The target is the energy transducer TonB from Hymenobacter.

Target sequence, possibly a single domain: MPVYKDGGGEGLMRFIAANTRYPAGHHESGKVFISFVITETGKVTAVYLQRGLGKPFDEEAVRVVKLLGDFTPYVERGIPSKISYTVPVFFPPKRK

Starting nanobody, numbered sequentially like the target: EVQLVESGGGLVQAGGSLRLSCVASGITVEKHIMAWYRQPPGNERDWVATIFGEDTLYADSVKGRFTVSRDNAKNTLYLQMNSLEPEDTATYYCWDQDNFIWGQGTLVTVSS

Predicted structure:
Amino acid sequence: MPVYKDGGGEGLMRFIAANTRYPAGHHESGKVFISFVITETGKVTAVYLQRGLGKPFDEEAVRVVKLLGDFTPYVERGIPSKISYTVPVFFPPKRK
Amino acid sequence: EVQLVESGGGLVQAGGSLRLSCVASGITVEKHIMAWYRQPPGNERDWVATIFGEDTLYADSVKGRFTVSRDNAKNTLYLQMNSLEPEDTATYYCWDQDNFIWGQGTLVTVSS
């Protein structure tokens, strides 16, 4: 199973929250959903907006997800395969 | 610990409908990012839908035909699949993203 190498699901959400910057001059709250592909080697690629909150938030969410480190590869029947994920990026960021 | 058990798969003719269930234990599905994936025969596992709180998201290939929902009292996710096409033939998996846990899958076969 693919797992984010720096702490699994909690590590993934912690990294996103820690690296998300709230756009100056805004007051909106919500979530931006970002989709991406984990490659056969565990790399994050093909990052794109799935559902947004508006331009400054959407751009920041894409930027943060592009900063993600490696996952363990998804292996199916002994063969590394690619798989897509979708994550929420919170505004303001939720720190744990 | 965390277990996800899918059911409701079967053989259905094109144009038909089917509802899949995913019963969860060891988590509260309302509080997790939960998803449905599918794996067509001989292919990679593809994202189908996500539910998180009141937000639902769908792959383009299923928008308008599939609906993900949740019954919090039963700790169960559903995938309502309408207007099924042969291309929807796959094993469907429930996914708990917070724990990176898959269910065992339920096979859906859509005949032409």

All structures and binding changes here are computed rather than measured, with each outcome reflecting how a structure prediction model rates that variant's interface.

## Trial 1

What does p.Thr56Ser + p.Leu57Gln do in the nanobody's CDR2?

Prediction: Affinity decreases sharply. In the template, which is the starting design for now, Thr56 makes a backbone hydrogen bond to target Arg51, and Leu57 packs against target Phe33 and Arg51. The variant has no reliable pose. Serine retains the backbone groups, so polar glutamine on a greasy patch is the likelier cause, though neither mutation is tested alone.

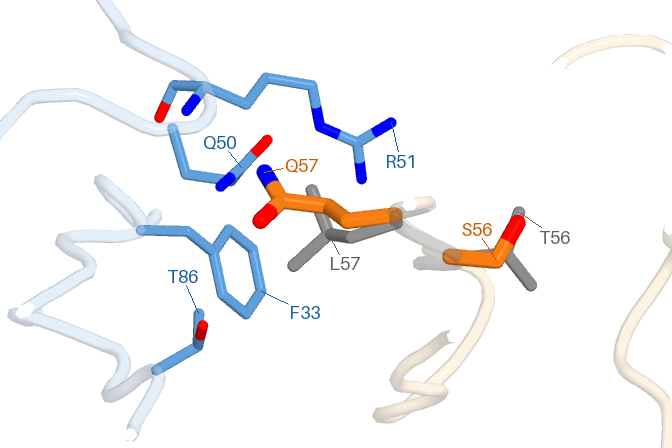
p.Thr56Ser + p.Leu57Gln overlaid on the template's pose, with old side chains gray, new ones orange and target Phe33, Gln50, Arg51 and Thr86 blue. Here and below, any dashes link polar atoms that lie close in one sampled model; some don't hold up in repeat predictions, and the text doesn't count them.

## Trial 2

How does p.Phe52Lys + p.Asp55Thr, also in CDR2, fare?

Prediction: The pair is predicted to diminish binding greatly. Phe52 normally lies against target Lys31, Phe33, Pro88 and Phe90, while Asp55 forms salt bridges with target Lys31 and Arg51. No credible complex emerges for the variant. Adding a positive charge and removing a negative one probably suits this basic, partly aromatic surface poorly.

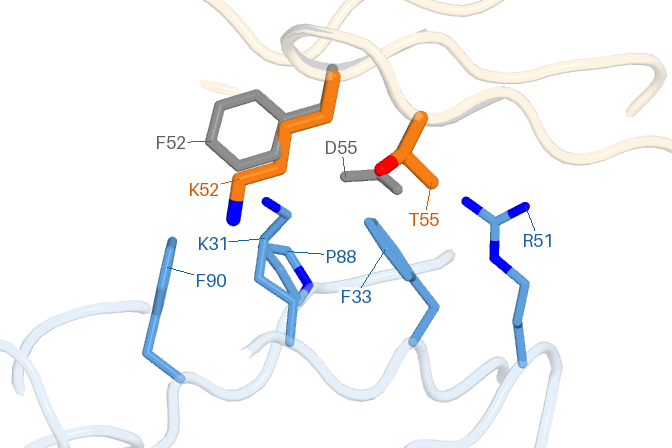
p.Phe52Lys + p.Asp55Thr on the template's pose, with target Lys31, Phe33, Arg51, Pro88 and Phe90.

## Trial 3

What follows from p.Asp55Tyr + p.Gln97Arg, spanning CDR2 and CDR3?

Prediction: Affinity falls steeply. The model cannot place this variant with confidence. Tyrosine lacks the charge behind Asp55's salt bridges, and arginine replaces a glutamine that hydrogen-bonds to the backbone of target Thr86. Either change could be responsible.

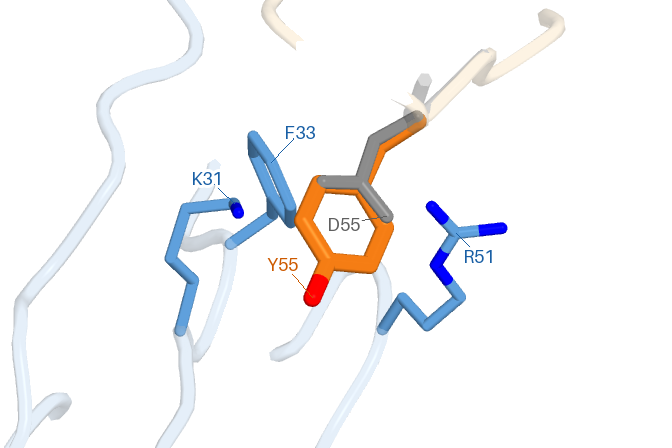
p.Asp55Tyr on the template's pose, near target Lys31, Phe33 and Arg51.

## Trial 4

What is the effect of p.Ile33Met in CDR1 + p.Thr50Asn in CDR2?

Prediction: Affinity is essentially unchanged. Ile33 packs on target Pro88, and the longer methionine also reaches target Phe33 and Thr86. Nanobody position 50 only grazes Thr86 with either side chain. The wider packing brings no net benefit in this pairing, and the template stays.

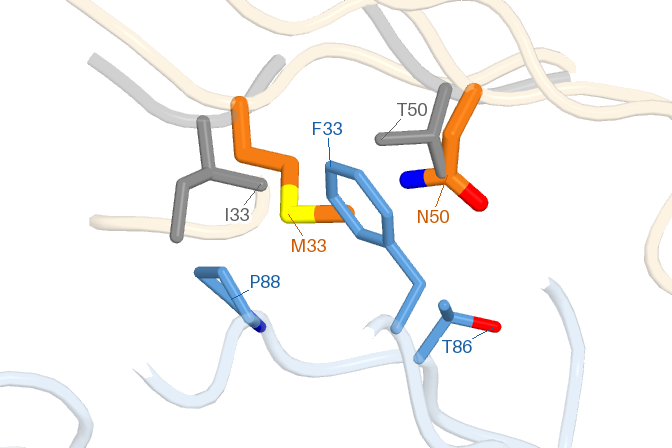
p.Ile33Met + p.Thr50Asn beside target Phe33, Thr86 and Pro88.

## Trial 5

How does the complex respond to p.Ile101His in CDR3?

Prediction: Binding holds about steady. Isoleucine and histidine both merely brush target Met1, so the position probably contributes too little for its chemistry to matter much. The mutation is not kept.

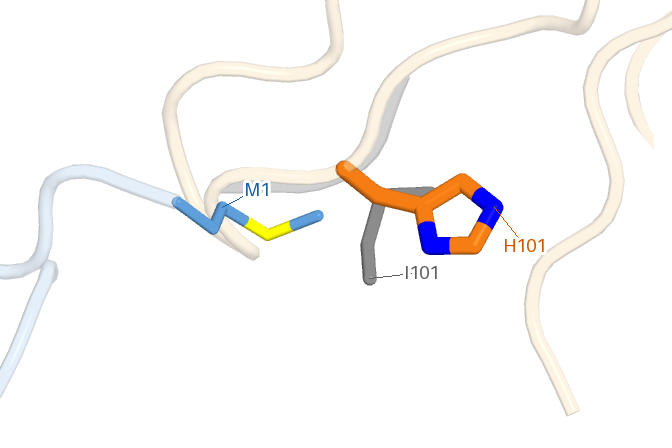
p.Ile101His next to target Met1.

## Trial 6

What happens with p.Trp95Leu + p.Phe100Val in CDR3?

Prediction: These mutations are predicted to boost binding, and both enter the template. Trp95 packs on target Tyr85, whereas Leu95 has no lasting contact. Phe100 spreads across target Pro2, Val3, Tyr4, Gly8, Gly9, Phe71 and Tyr85, while Val100 keeps only Val3. Meanwhile, nanobody Gln97 now packs on Tyr85. Shedding bulk may let CDR3 settle more comfortably against that strand, even though the mutated residues touch less.

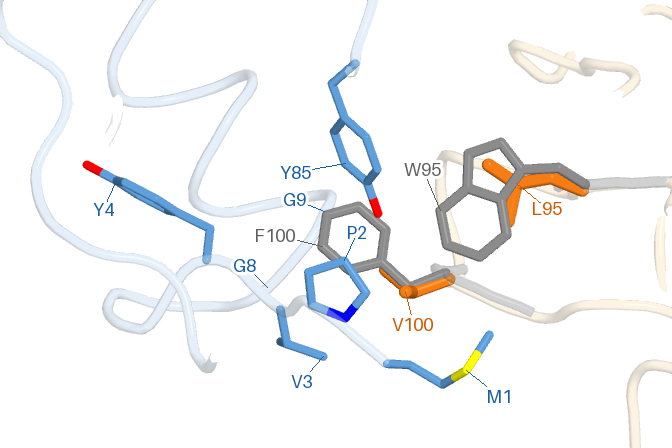
p.Trp95Leu + p.Phe100Val with target Met1, Pro2, Val3, Tyr4, Gly8, Gly9 and Tyr85.

## Trial 7

Where does p.Phe52Ile + p.Tyr58Phe leave the CDR2 interface?

Prediction: Affinity drops substantially. Ile52 still meets target Phe33 and Pro88 but loses Lys31 and Phe90. Nanobody position 58 skims target Gln50 as before. Elsewhere, nanobody Arg45 stops packing on target Tyr74, and Val100 shifts from target Val3 to Pro2. Isoleucine may be too small to cover this patch, although the lost tyrosine hydroxyl could also matter.

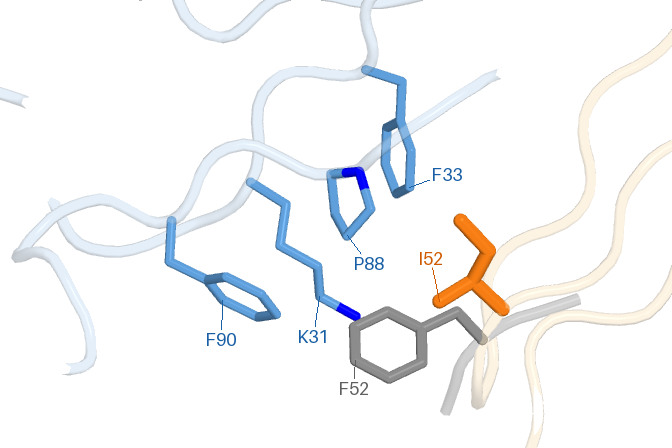
p.Phe52Ile among target Lys31, Phe33, Pro88 and Phe90.

## Trial 8

What comes of p.Asp98Gly + p.Val100Phe in CDR3?

Prediction: Affinity barely moves, so the template stands. Phenylalanine extends beyond valine's contact with target Val3 to regain Tyr4, Gly8, Gly9, Phe71 and Tyr85, and nanobody Leu57 picks up target Gln50. Position 98 remains at the fringe of target Gly9 and Glu10. This hints that Trial 6 owes more to Leu95 than to Val100, but the accompanying glycine leaves that uncertain.

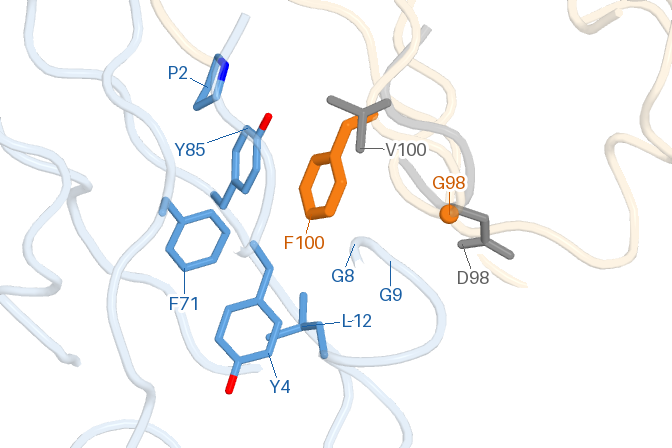
p.Asp98Gly + p.Val100Phe with target Pro2, Tyr4, Gly8, Gly9, Leu12, Phe71 and Tyr85.

## Trial 9

How does p.Phe52Tyr + p.Leu57Phe play out in CDR2?

Prediction: A large decrease in affinity results. Both original side chains rest on target Phe33, and their replacements yield no dependable pose. An added hydroxyl at 52 or a ring at 57 may crowd this shared surface, but the pair cannot tell us which.

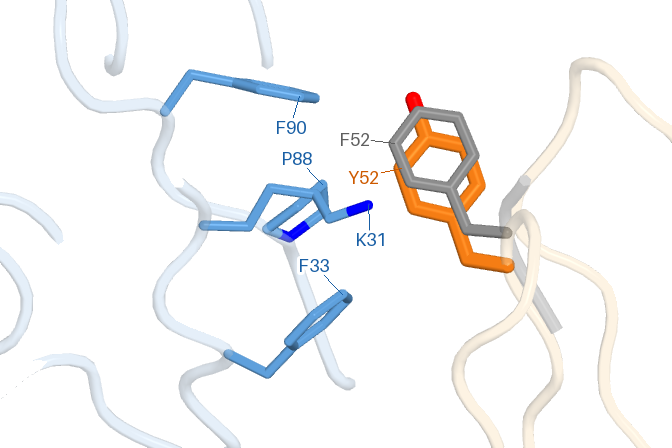
p.Phe52Tyr on the template's pose, with target Lys31, Phe33, Pro88 and Phe90.

## Trial 10

What does p.Ile33Met in CDR1 + p.Gly53Asp in CDR2 do?

Prediction: Affinity increases, and both mutations are carried forward. Gly53 has no stable contact, but aspartate forms a salt bridge with target Lys31. Met33 again extends from target Pro88 to Phe33 and Thr86, and nanobody Leu57 gains target Gln50. Since the methionine's pairing in Trial 4 is neutral, the new charge is the likelier contributor, though the two may cooperate.

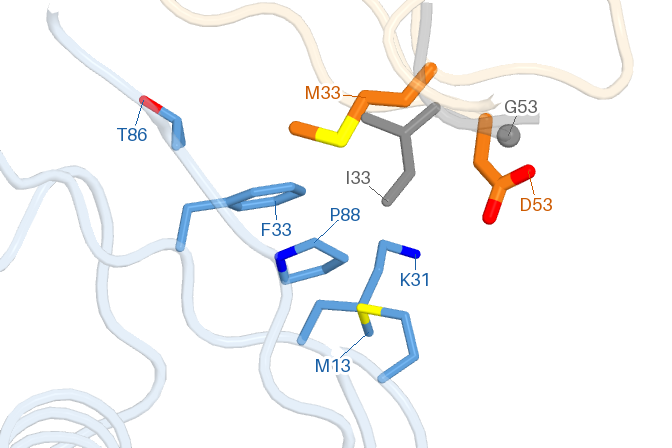
p.Ile33Met + p.Gly53Asp with target Met13, Lys31, Phe33, Thr86 and Pro88.

## Trial 11

How does p.Tyr58Phe in CDR2 + p.Gln97Arg in CDR3 compare with the template?

Prediction: The combination is predicted to diminish binding severely. Arg97 preserves glutamine's packing on target Tyr85 and its hydrogen bond to the Thr86 backbone, while position 58 still only grazes target Gln50. The contacts do not explain the loss. Each mutation also appears in an earlier unfavorable pair, so both remain suspect.

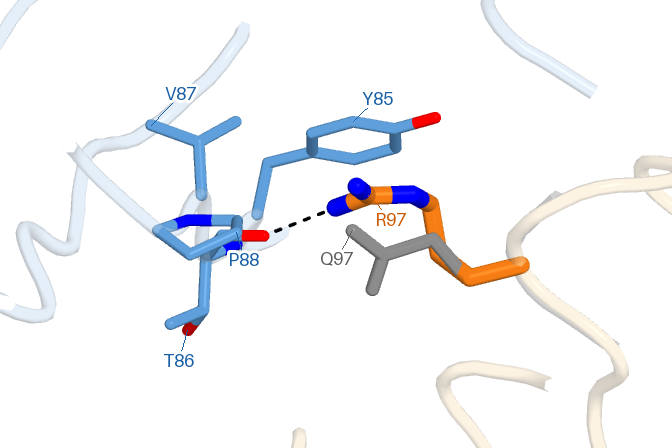
p.Gln97Arg alongside target Tyr85, Thr86, Val87 and Pro88.

## Trial 12

What is expected of p.Met33His in CDR1 + p.Val100Tyr in CDR3?

Prediction: Affinity decreases. His33 hardly reaches target Pro88 and gives up methionine's packing on Phe33 and Thr86. Val100 rests on target Met1 in this template, and tyrosine adds Val3, Gly9 and Tyr85, with a hydrogen bond to the Gly9 backbone. Lost nonpolar packing at position 33 may outweigh those additions, though the tyrosine could carry its own cost.

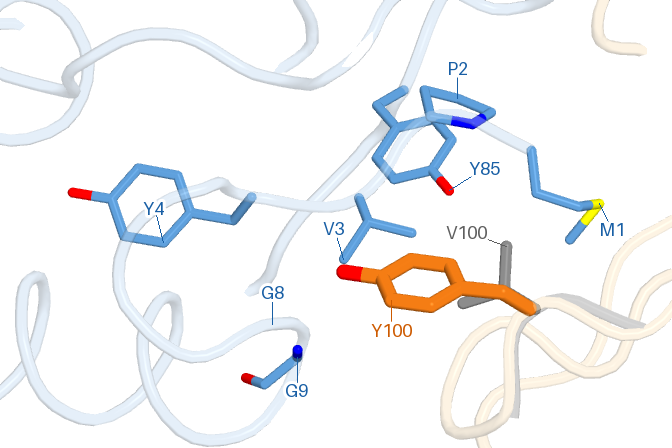
p.Val100Tyr with target Met1, Pro2, Val3, Tyr4, Gly8, Gly9 and Tyr85.

## Trial 13

What happens with p.Leu57Trp alone in CDR2?

Prediction: Affinity plunges. Leucine fits against target Phe33, Gln50 and Arg51, whereas tryptophan leaves the model without a convincing complex. The indole ring is probably too large for this space between strand residues.

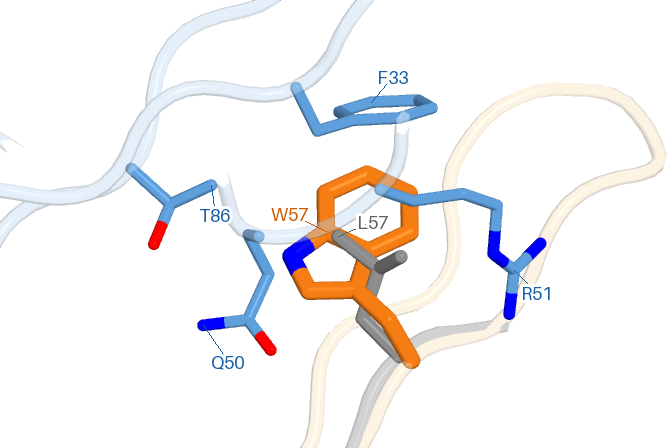
p.Leu57Trp on the template's pose, near target Phe33, Gln50, Arg51 and Thr86.

## Trial 14

And what about p.Leu57Ala at the same position?

Prediction: This mutation is also predicted to diminish binding greatly. No trustworthy pose is found, and a methyl group presumably cannot fill the space leucine occupies against target Phe33, Gln50 and Arg51. Together with the tryptophan result, this suggests a narrow size requirement.

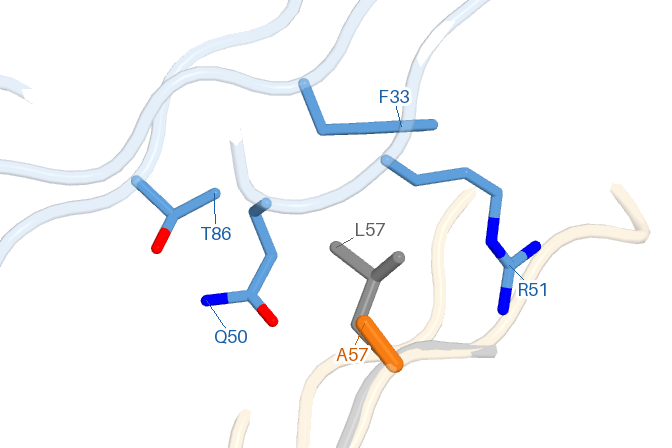
p.Leu57Ala on the template's pose, with target Phe33, Gln50, Arg51 and Thr86.

## Trial 15

What does p.Asp53Thr change in CDR2?

Prediction: Affinity goes down. Threonine still reaches target Lys31, but a hydrogen bond replaces the salt bridge. As a single mutation, it supports the inference that aspartate's negative charge is useful here.

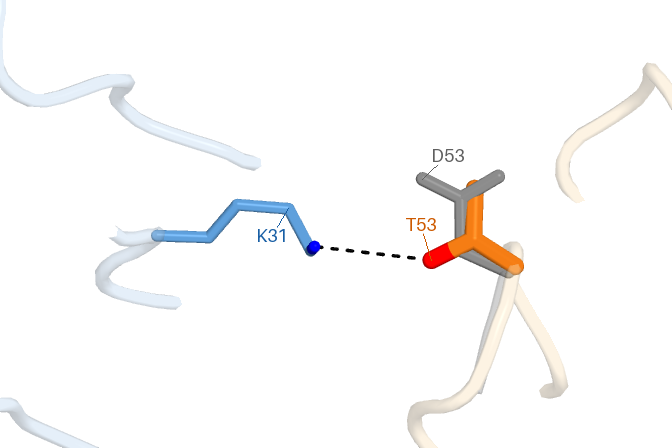
p.Asp53Thr facing target Lys31.

## Trial 16

How does p.Phe52Asn + p.Leu57Ile fare in CDR2?

Prediction: Affinity declines steeply. The variant's position on the target is unresolved. Small, polar asparagine is unlikely to reproduce the ring's packing on target Lys31, Phe33, Pro88 and Phe90. Isoleucine branches closer to the backbone than leucine and may fit differently against target Arg51, but its own effect is unknown.

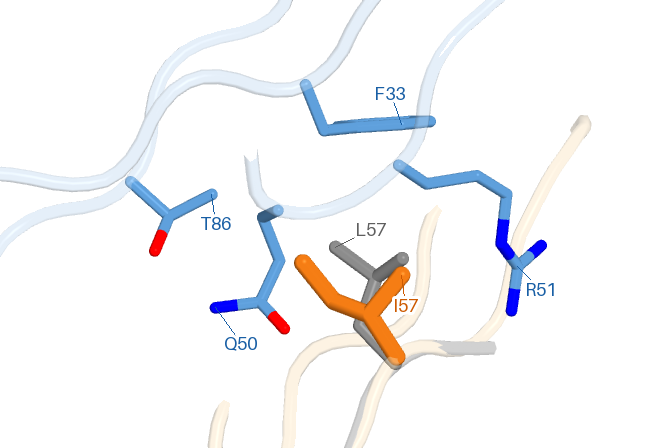
p.Leu57Ile on the template's pose, beside target Phe33, Gln50, Arg51 and Thr86.

## Trial 17

What follows from p.Val100Leu in CDR3?

Prediction: Leucine is predicted to boost binding and joins the template. It keeps valine's contact with target Met1 and also reaches Val3. The extra length seems to suit these nonpolar N-terminal residues. Reach alone is unlikely to be the reason, since the aromatic residues tried here touch more without improving their variants.

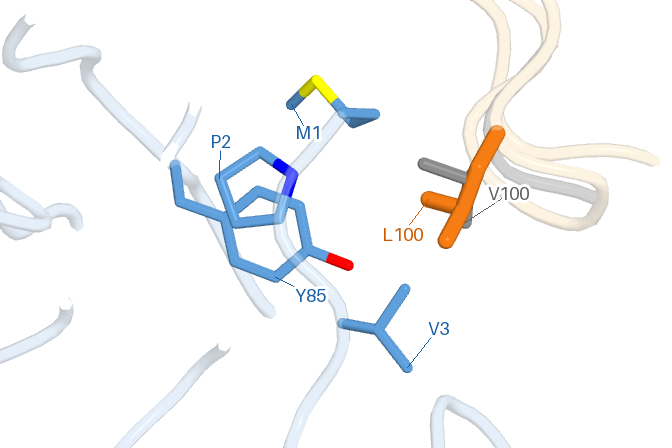
p.Val100Leu with target Met1, Pro2, Val3 and Tyr85.

## Trial 18

What is the effect of p.Asp53Glu + p.Asp55Gln in CDR2?

Prediction: Affinity decreases markedly. In the template, both aspartates pair with target Lys31, and Asp55 also pairs with Arg51 and packs on it and Phe33. The variant has no well-defined pose. Glutamate retains its charge while glutamine is neutral, making position 55 the stronger suspect, although both side chains also grow longer.

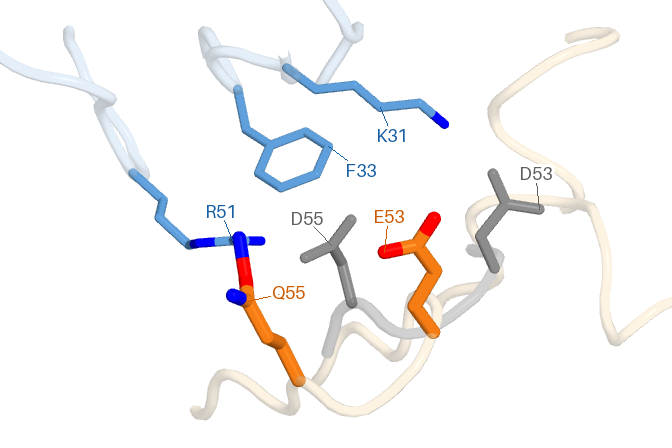
p.Asp53Glu + p.Asp55Gln on the template's pose, with target Lys31, Phe33 and Arg51.

## Trial 19

How does p.Glu54Tyr in CDR2 affect the complex?

Prediction: Affinity stays much the same, and the template is retained. Glu54 has a salt bridge with target Lys31, while tyrosine makes no persistent contact. That bridge may be dispensable because nanobody Asp53 and Asp55 already engage the same lysine.

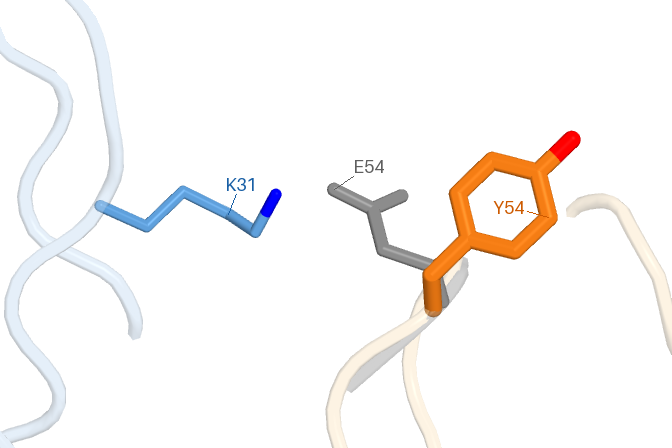
p.Glu54Tyr near target Lys31.

## The final design and what TonB favors

The best design is the template from Trial 17. Relative to the start it carries p.Ile33Met + p.Gly53Asp + p.Trp95Leu + p.Phe100Leu, with a confidently modelled interface and much higher predicted affinity.

Final nanobody sequence: EVQLVESGGGLVQAGGSLRLSCVASGITVEKHMMAWYRQPPGNERDWVATIFDEDTLYADSVKGRFTVSRDNAKNTLYLQMNSLEPEDTATYYCLDQDNLIWGQGTLVTVSS

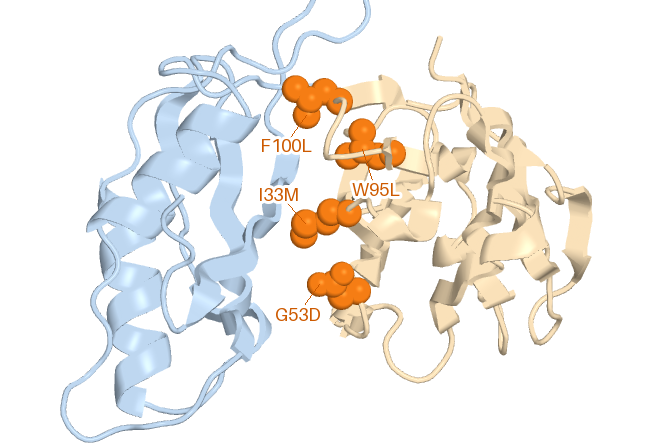
The whole final complex, with the target pale blue, the nanobody pale orange and side chains that differ from the start as orange spheres.

The predictions favor a closely fitted CDR2. Nanobody Phe52 and Leu57 cover the patch around target Phe33, with Met33 from CDR1 alongside. Every variant altering 52 or 57 is predicted to bind far more weakly, although only position 57 is tested alone. Beside them, target Lys31 and Arg51 favor negative charge, supplied by nanobody Asp53 and Asp55, while Glu54 appears optional.

In CDR3, the predictions favor medium-sized aliphatic residues, with Leu95 and Leu100 against target Met1 and Leu100 also on Val3. Neutral Gln97 packs on target Tyr85 and hydrogen-bonds to the Thr86 backbone. The framework adds support that no trial tests: nanobody Tyr37 and Trp102 pack on target Ile83, Trp47 meets target Gln50, and Gln39 and Arg45 engage target Glu76.

The predictions argue against shrinking or enlarging Leu57, replacing Phe52 or removing the charge at 53 or 55. They also counsel caution with His33, Phe58 and Arg97 in the nanobody, each seen only in unfavorable pairs, and give no reason to choose a bulky ring at 100 simply because it touches more of TonB.